The binder covered a largely hydrophobic patch of strands, loops and a short helical stretch on a ribosome recycling factor domain-containing protein from Candidatus Colwellbacteria.

Target: MSNLSAFEQKLKIVTDGLREELSGIRTNRPTTKLVENVTVDYLGSILTIRQVATINIEPPRDIVITPWDKGALPMIEKALGEAGLGLSISPQGTIIRCKLPEMTQERVAELGKLVKSSAESSKIKIRMMRDEANKGVKDMKDEDEKFRTKESVQKQVDIANRTIESLVEAKLKEFQE

Starting binder: SSRRNWTPKETHELKGVALMILASARGAVRKGMKEAREAGNRRAYRALRKADRGLTEILSDPAVFEQFADILRQ

Co-folded model of the target and the binder:
Amino acid sequence: MSNLSAFEQKLKIVTDGLREELSGIRTNRPTTKLVENVTVDYLGSILTIRQVATINIEPPRDIVITPWDKGALPMIEKALGEAGLGLSISPQGTIIRCKLPEMTQERVAELGKLVKSSAESSKIKIRMMRDEANKGVKDMKDEDEKFRTKESVQKQVDIANRTIESLVEAKLKEFQE
Amino acid sequence: SSRRNWTPKETHELKGVALMILASARGAVRKGMKEAREAGNRRAYRALRKADRGLTEILSDPAVFEQFADILRQ
């Protein structure tokens, strides 16, 4: 029984390791932090965009800036253009729309391959750990205990593999959003 | 007394008016500070600096700014 608890912990280390590895693969999502501290000269005062406008996020890649005074719109547009943020800046009537660039299809495919390769490496580790655990079970004398232990090892492996598949699915969805 | 809720558009417009009042006042104060310094008028400079600090505090604190905008609503 203590060997099964140690086995469960080893499986958790593998799945947690995959989770951490996948979290390091960044996605390009909008946040108000990208624009809110950009400074604007408005009526002789230097202010931040947060001080002159309402900022909203429109998924998947848009930041919408709505100046409280529409007279500020040209100065906000100028400030955003000069800030070099890598955003597409588009004035649209009384708002300014800032759009983050899309990942290319080539980049999405490349990252998808990386995710799947990392997951396969984790599944191989789990298969090796299962085989090692089953080797230890063969040395047990009690046939009822041997059967129950082998069944428990397989249950824990199945749970770990389902965790890996969930992590992969969630990460691949991030690339499409 | 009974208070009606302002729409997001009405609140937005009041913030625009409040911003225009405060920002233009601070701009004028800062221009006056420059002129007072160039003229060697230390008394005028100190008075304008105090006004600049007050206006900057209002503009920099969202809660104070919103309270100022709410006064305009009445």
């Amino acid at each position: 029984m203590s060997n099964l608890s140690a086995f469960e912990q080893k499986l958790k280390i593998v799945t947690d390791g995959l989770r951490e590895e996948l979290s390091g693969i960044r996605t390009n999502r909008p946040t108000t932090k990208l624009v809110e501290n950009v400074t604007v000269d408005y009526l002789g005062s230097i202010l931040t965009i947060r001080q002159v406008a309402t900022i909203n996020i429109e998924p998947p890649r848009d930041i919408v800036i709505t100046p409280w005074d529409k007279g500020a719109l040209p100065m906000i547009e100028k400030a955003l253009g000069e800030a070099g943020l890598g955003l597409s800046i588009s004035p649209q009537g009384t708002i300014i729309r800032c759009k983050l660039p899309e990942m290319t299809q080539e980049r999405v495919a490349e990252l998808g391959k990386l995710v799947k390769s990392s997951a396969e490496s984790s599944k191989i580790k789990i298969r090796m750990m299962r085989d090692e655990a089953n080797k230890g079970v063969k040395d047990m004398k009690d046939e009822d205990e041997k059967f129950r232990t082998k069944e428990s090892v397989q249950k824990q492996v199945d749970i770990a593999n389902r965790t890996i598949e969930s992590l992969v699915e969630a990460k691949l969805k991030e690339f499409q959003e | 007394s009974s208070r009606r809720n302002w729409t997001p558009k009405e609140t937005h417009e009041l913030k625009g008016v409040a911003l225009m009042i405060l920002a233009s006042a601070r701009g004028a104060v800062r221009k006056g500070m420059k002129e007072a310094r160039e003229a060697g008028n230390r008394r005028a400079y100190r008075a304008l600096r105090k006004a600049d600090r007050g206006l900057t505090e209002i503009l920099s604190d969202p809660a104070v700014f919103e309270q100022f905008a709410d006064i305009l609503r009445q």

Binder helix 1 lay across target Y42, L43, S45, V52 and W68, helix 2 met L47 and Q51, and helix 3 also reached W68. All structures and outcomes were computed, not measured. Each step mutated the reference, the best binder up to that point.

## Step 1: A23R and L59S

Computationally, the binder carrying A23R and L59S bound far less favorably than the reference. No reliable complex emerged. A23 had rested against target Y42 and L59 against L47, so burying a bulky charge or removing hydrophobic surface may have been responsible.

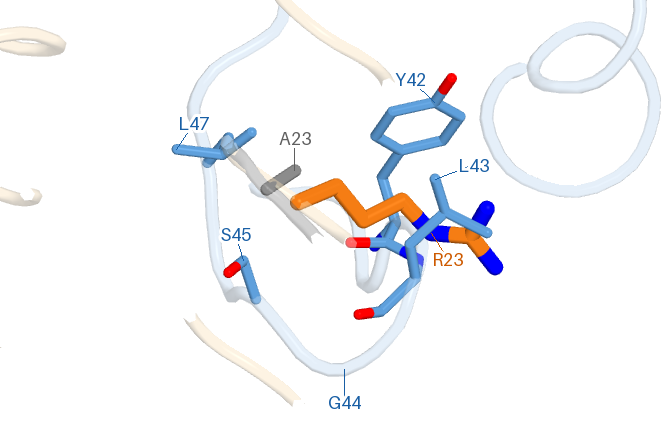
A23R overlaid on the earlier pose near target Y42 and S45, with the old side chain gray, the new one orange and target residues blue. Here and below, any dashes link polar atoms that lie close in one sampled model; a bond that most other predictions lack is treated as absent in the text.

## Step 2: A23V and A69L

In this model, A23V and A69L appeared to improve binding, and the variant became the reference. Valine kept the contact with target Y42, perhaps covering the ring better, although hydrogen bonds from binder positions 23 and 26 and the M20 packing against target L43 were lost. Binder position 69 had no consistent target contact either way.

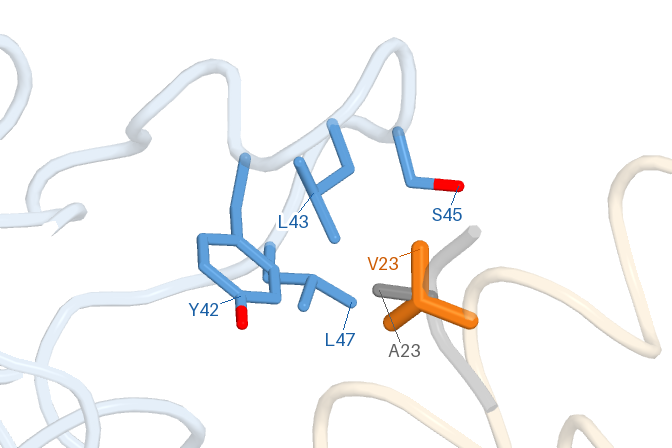
A23V beside target Y42 and L43.

## Step 3: H12W and L59F

The H12W/L59F variant lost much of its predicted affinity and had no dependable pose. H12 had contacted target T66, P67 and W68, while the L59 backbone had hydrogen-bonded to Q51. Either larger ring may have crowded its site.

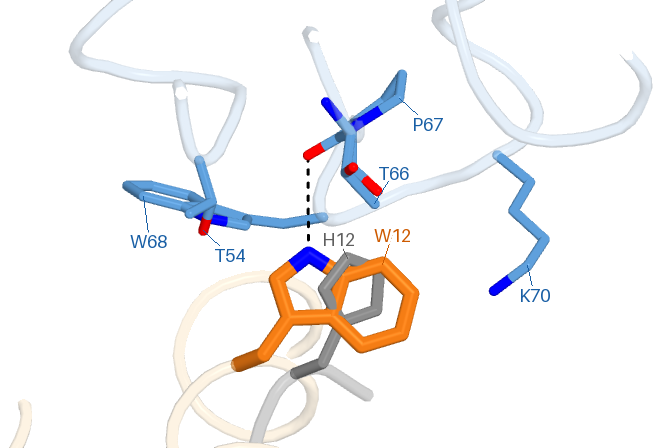
H12W near target T66, P67 and W68.

## Step 4: K15I and L19V

Predicted binding strength for K15I/L19V seemed far lower than for the reference, and the binder could not be placed reliably. K15 had lain against target W68, and L19 against Y42 and V52. The shorter, branched replacements may not have reached these partners.

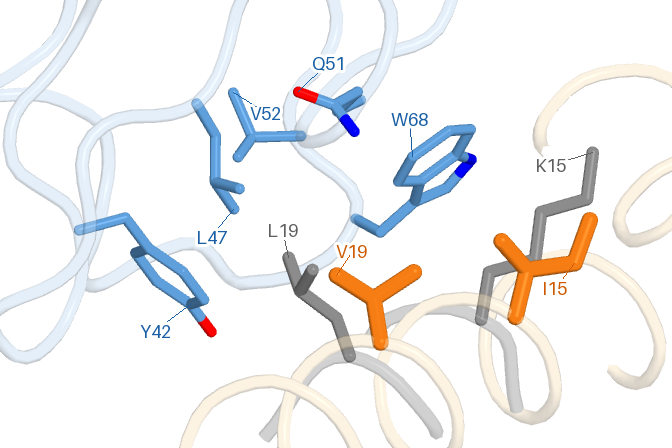
K15I and L19V near target Y42, V52 and W68.

## Step 5: L19F and L59F

The modelled interface after L19F and L59F was plausibly far less stable, with no clear binding arrangement. Rigid rings may have fitted poorly where the leucines had met target Y42, V52 and Q51. L59F was shared with step 3 but never tested alone.

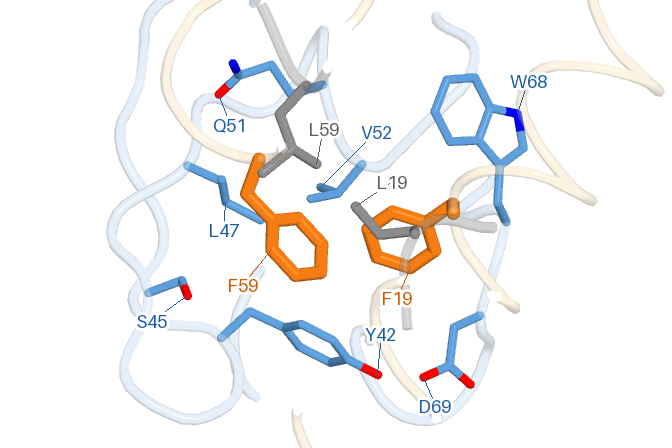
L19F and L59F near target Y42, Q51 and V52.

## Step 6: V23T and S60Q

Computationally, the binder carrying V23T and S60Q bound less favorably than the reference. Threonine still touched target Y42 but brought a hydroxyl to a nonpolar contact. Position 60 now bonded to target Q51 through its backbone rather than its side chain, and the L59 bond to Q51 disappeared. Either change could have contributed.

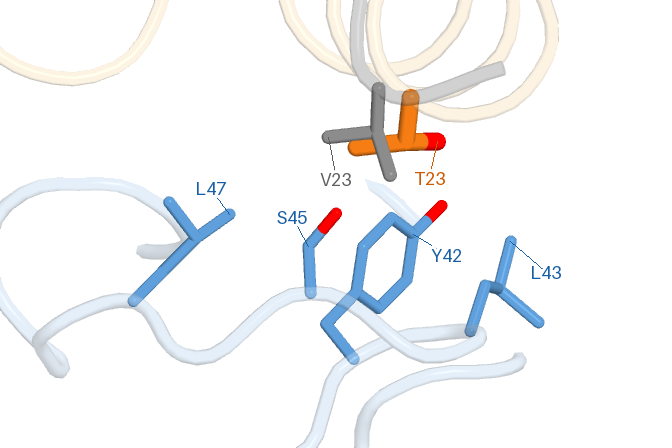
V23T beside target Y42 and L43.

## Step 7: R26K and L59E

In this model, R26K and L59E appeared to leave the binder much worse at binding. Lysine lost the arginine's hydrogen bond to target S45, while E59 bonded to S45 and lay against L47. New contacts elsewhere, including binder H12 with target T54, did not compensate. A carboxylate beside hydrophobic L47 may have been costly.

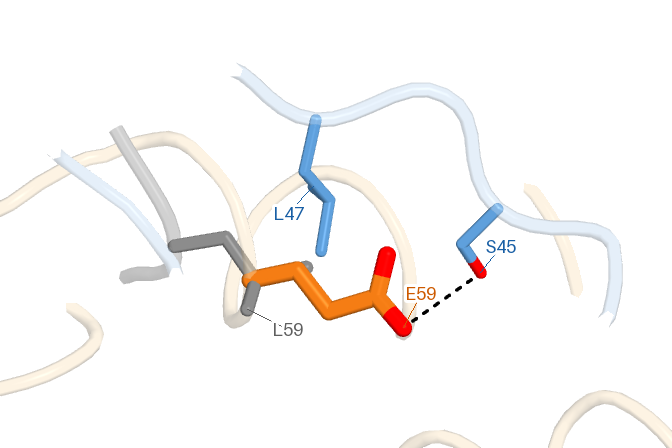
L59E beside target S45 and L47.

## Step 8: H12N and G16Y

The H12N/G16Y variant suffered a large predicted loss of affinity, and its position on the target was unresolved. Asparagine removed the ring that had met target T66 and W68. G16 had only grazed Y42, W68 and D69, but that gap may have been too narrow for tyrosine.

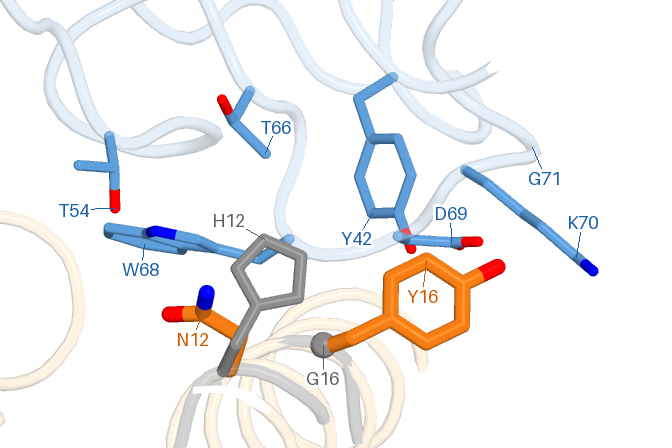
H12N and G16Y overlaid on the earlier pose near target Y42, T66 and W68.

## Step 9: K15I and G16V

Computed binding strength for K15I/G16V seemed far below the reference, without a trustworthy pose. Isoleucine again replaced the lysine lying along target W68, and valine added bulk where glycine had possibly allowed a close approach.

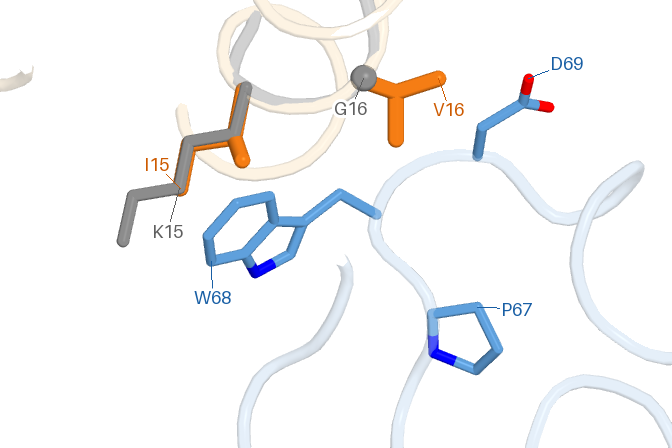
K15I and G16V overlaid on the earlier pose near target W68 and D69.

## Step 10: L19K and F65A

After L19K and F65A, the predicted interface was plausibly much less stable. No convincing complex formed. Lysine introduced charge at the contact with target Y42 and V52, and alanine removed the helix 3 ring that had met W68, so both probably eroded hydrophobic packing.

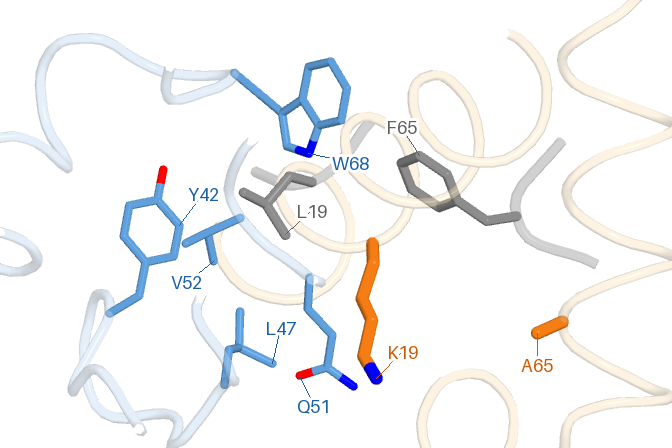
L19K and F65A near target Y42, V52 and W68.

## Step 11: H12D and K15M

Computationally, the binder carrying H12D and K15M bound far less favorably than the reference. Both residues still touched target W68, but D12 traded the contacts with T66 and P67 for a hydrogen bond to T54. Methionine lacked lysine's positive charge, which can interact favorably with an aromatic ring.

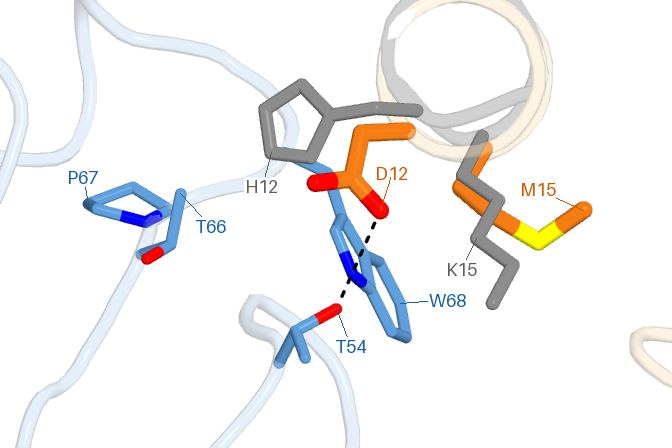
H12D and K15M near target T54, T66 and W68.

## Step 12: M20R and S60D

In this model, M20R and S60D appeared to strengthen binding, and both were carried forward. Arginine, like methionine, only brushed target Y42 and L43, and aspartate kept the hydrogen bond to Q51. The contacts did not explain the gain.

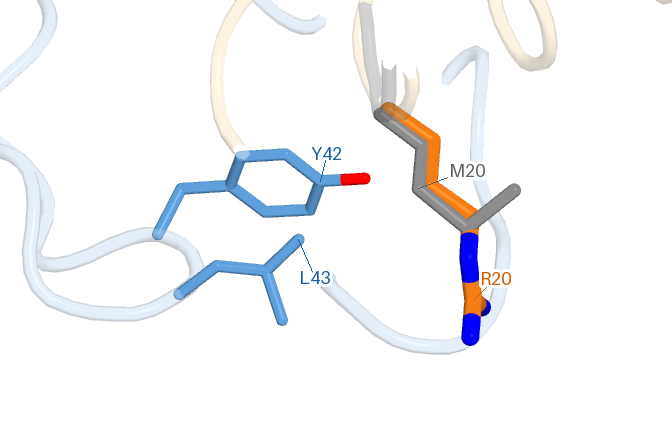
M20R near target Y42 and L43.

## Step 13: K15E and S24D

The K15E/S24D variant was predicted to lose affinity heavily and yielded no reliable pose. Glutamate reversed the charge beside target W68, and aspartate added charge where serine had skimmed L43. Neither surface seemed suited to a carboxylate.

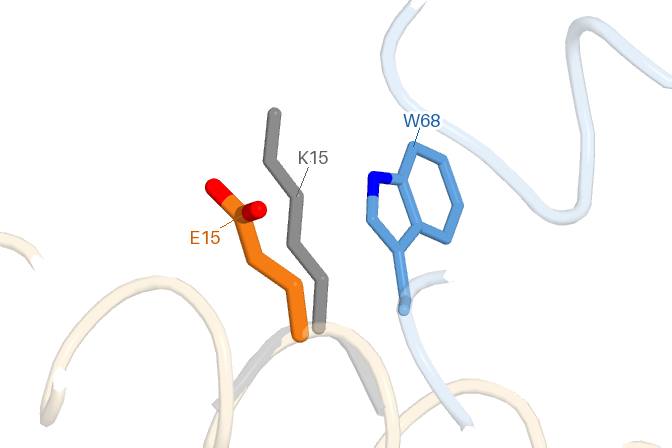
K15E overlaid on the earlier pose beside target W68.

## Step 14: K15R and R26Y

Modelled binding strength for K15R/R26Y seemed far lower than for the reference. Arginine preserved the charge and the contact with target W68, whereas tyrosine lost the hydrogen bond to S45. These modest changes did not clearly account for so large a drop.

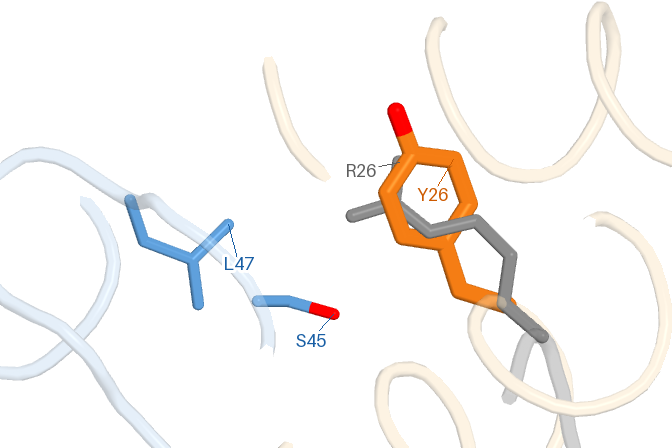
R26Y near target S45 and L47.

## Step 15: H12F and R20F

The computed interface after H12F and R20F was plausibly about as stable as before, and the reference was retained. F12 lay against target T66, P67 and W68 without histidine's hydrogen bond to P67, and F20 gained packing against L43. Added nonpolar contact may have offset lost polar interactions.

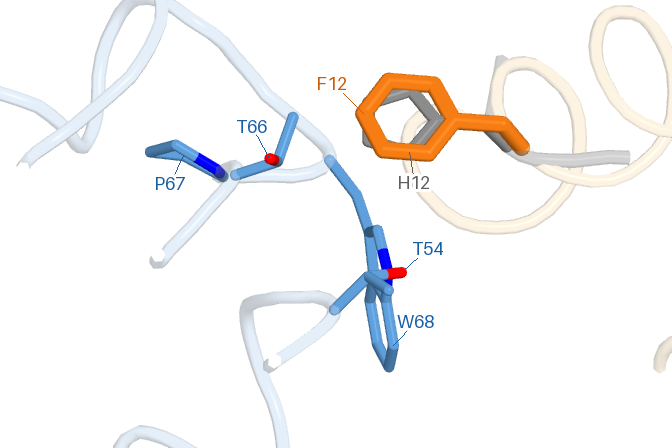
H12F beside target T66, P67 and W68.

## Step 16: H12I and L59I

Computationally, the binder carrying H12I and L59I bound more favorably than the reference and replaced it. I12 kept contact with target T66 and W68, while I59 only grazed L47 and Q51. Hydrogen bonds to target P67, Q51 and S45, from binder positions 12, 59 and 26 respectively, disappeared. Better hydrophobic fit may have outweighed them, although neither mutation was isolated.

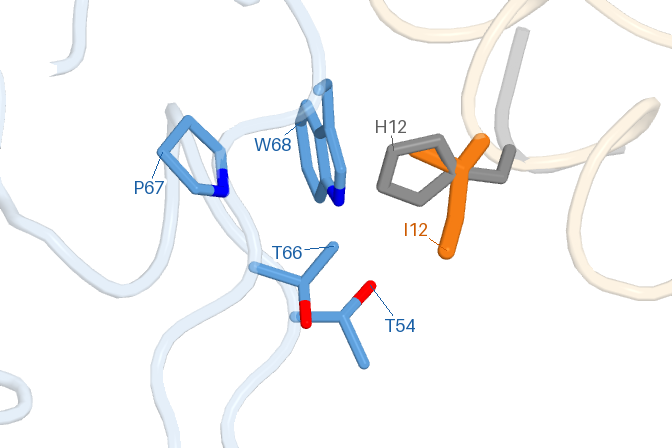
H12I beside target T66 and W68.

## The final design

The best design combined H12I, M20R, A23V, L59I, S60D and A69L. It was predicted to bind far better than the starting binder, with a confidently modelled interface.

Final binder: SSRRNWTPKETIELKGVALRILVSARGAVRKGMKEAREAGNRRAYRALRKADRGLTEIIDDPAVFEQFLDILRQ

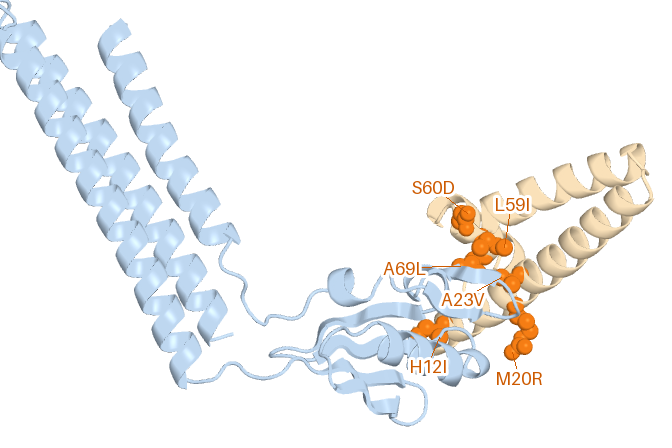
The final complex, with the target pale blue, the binder pale orange and side chains that differ from the start as orange spheres.

The predictions favored hydrophobic coverage of two target aromatics. Around target W68, they favored a medium-sized nonpolar residue at binder position 12, the long, positive K15 and aromatic F65. Around target Y42, they favored L19, which also met V52, and a small nonpolar V23, which also met L43. Polar contacts completed the final interface, with binder R20 forming a salt bridge to target D69 and binder D60 hydrogen-bonding to Q51.

The predictions disfavored variants that replaced K15, L19 or R26, enlarged G16, put polar residues at position 23, or put polar or aromatic residues at position 59. Extra hydrogen bonds did not ensure better predicted binding. Because mutations always came in pairs, these preferences remain inferences about individual positions.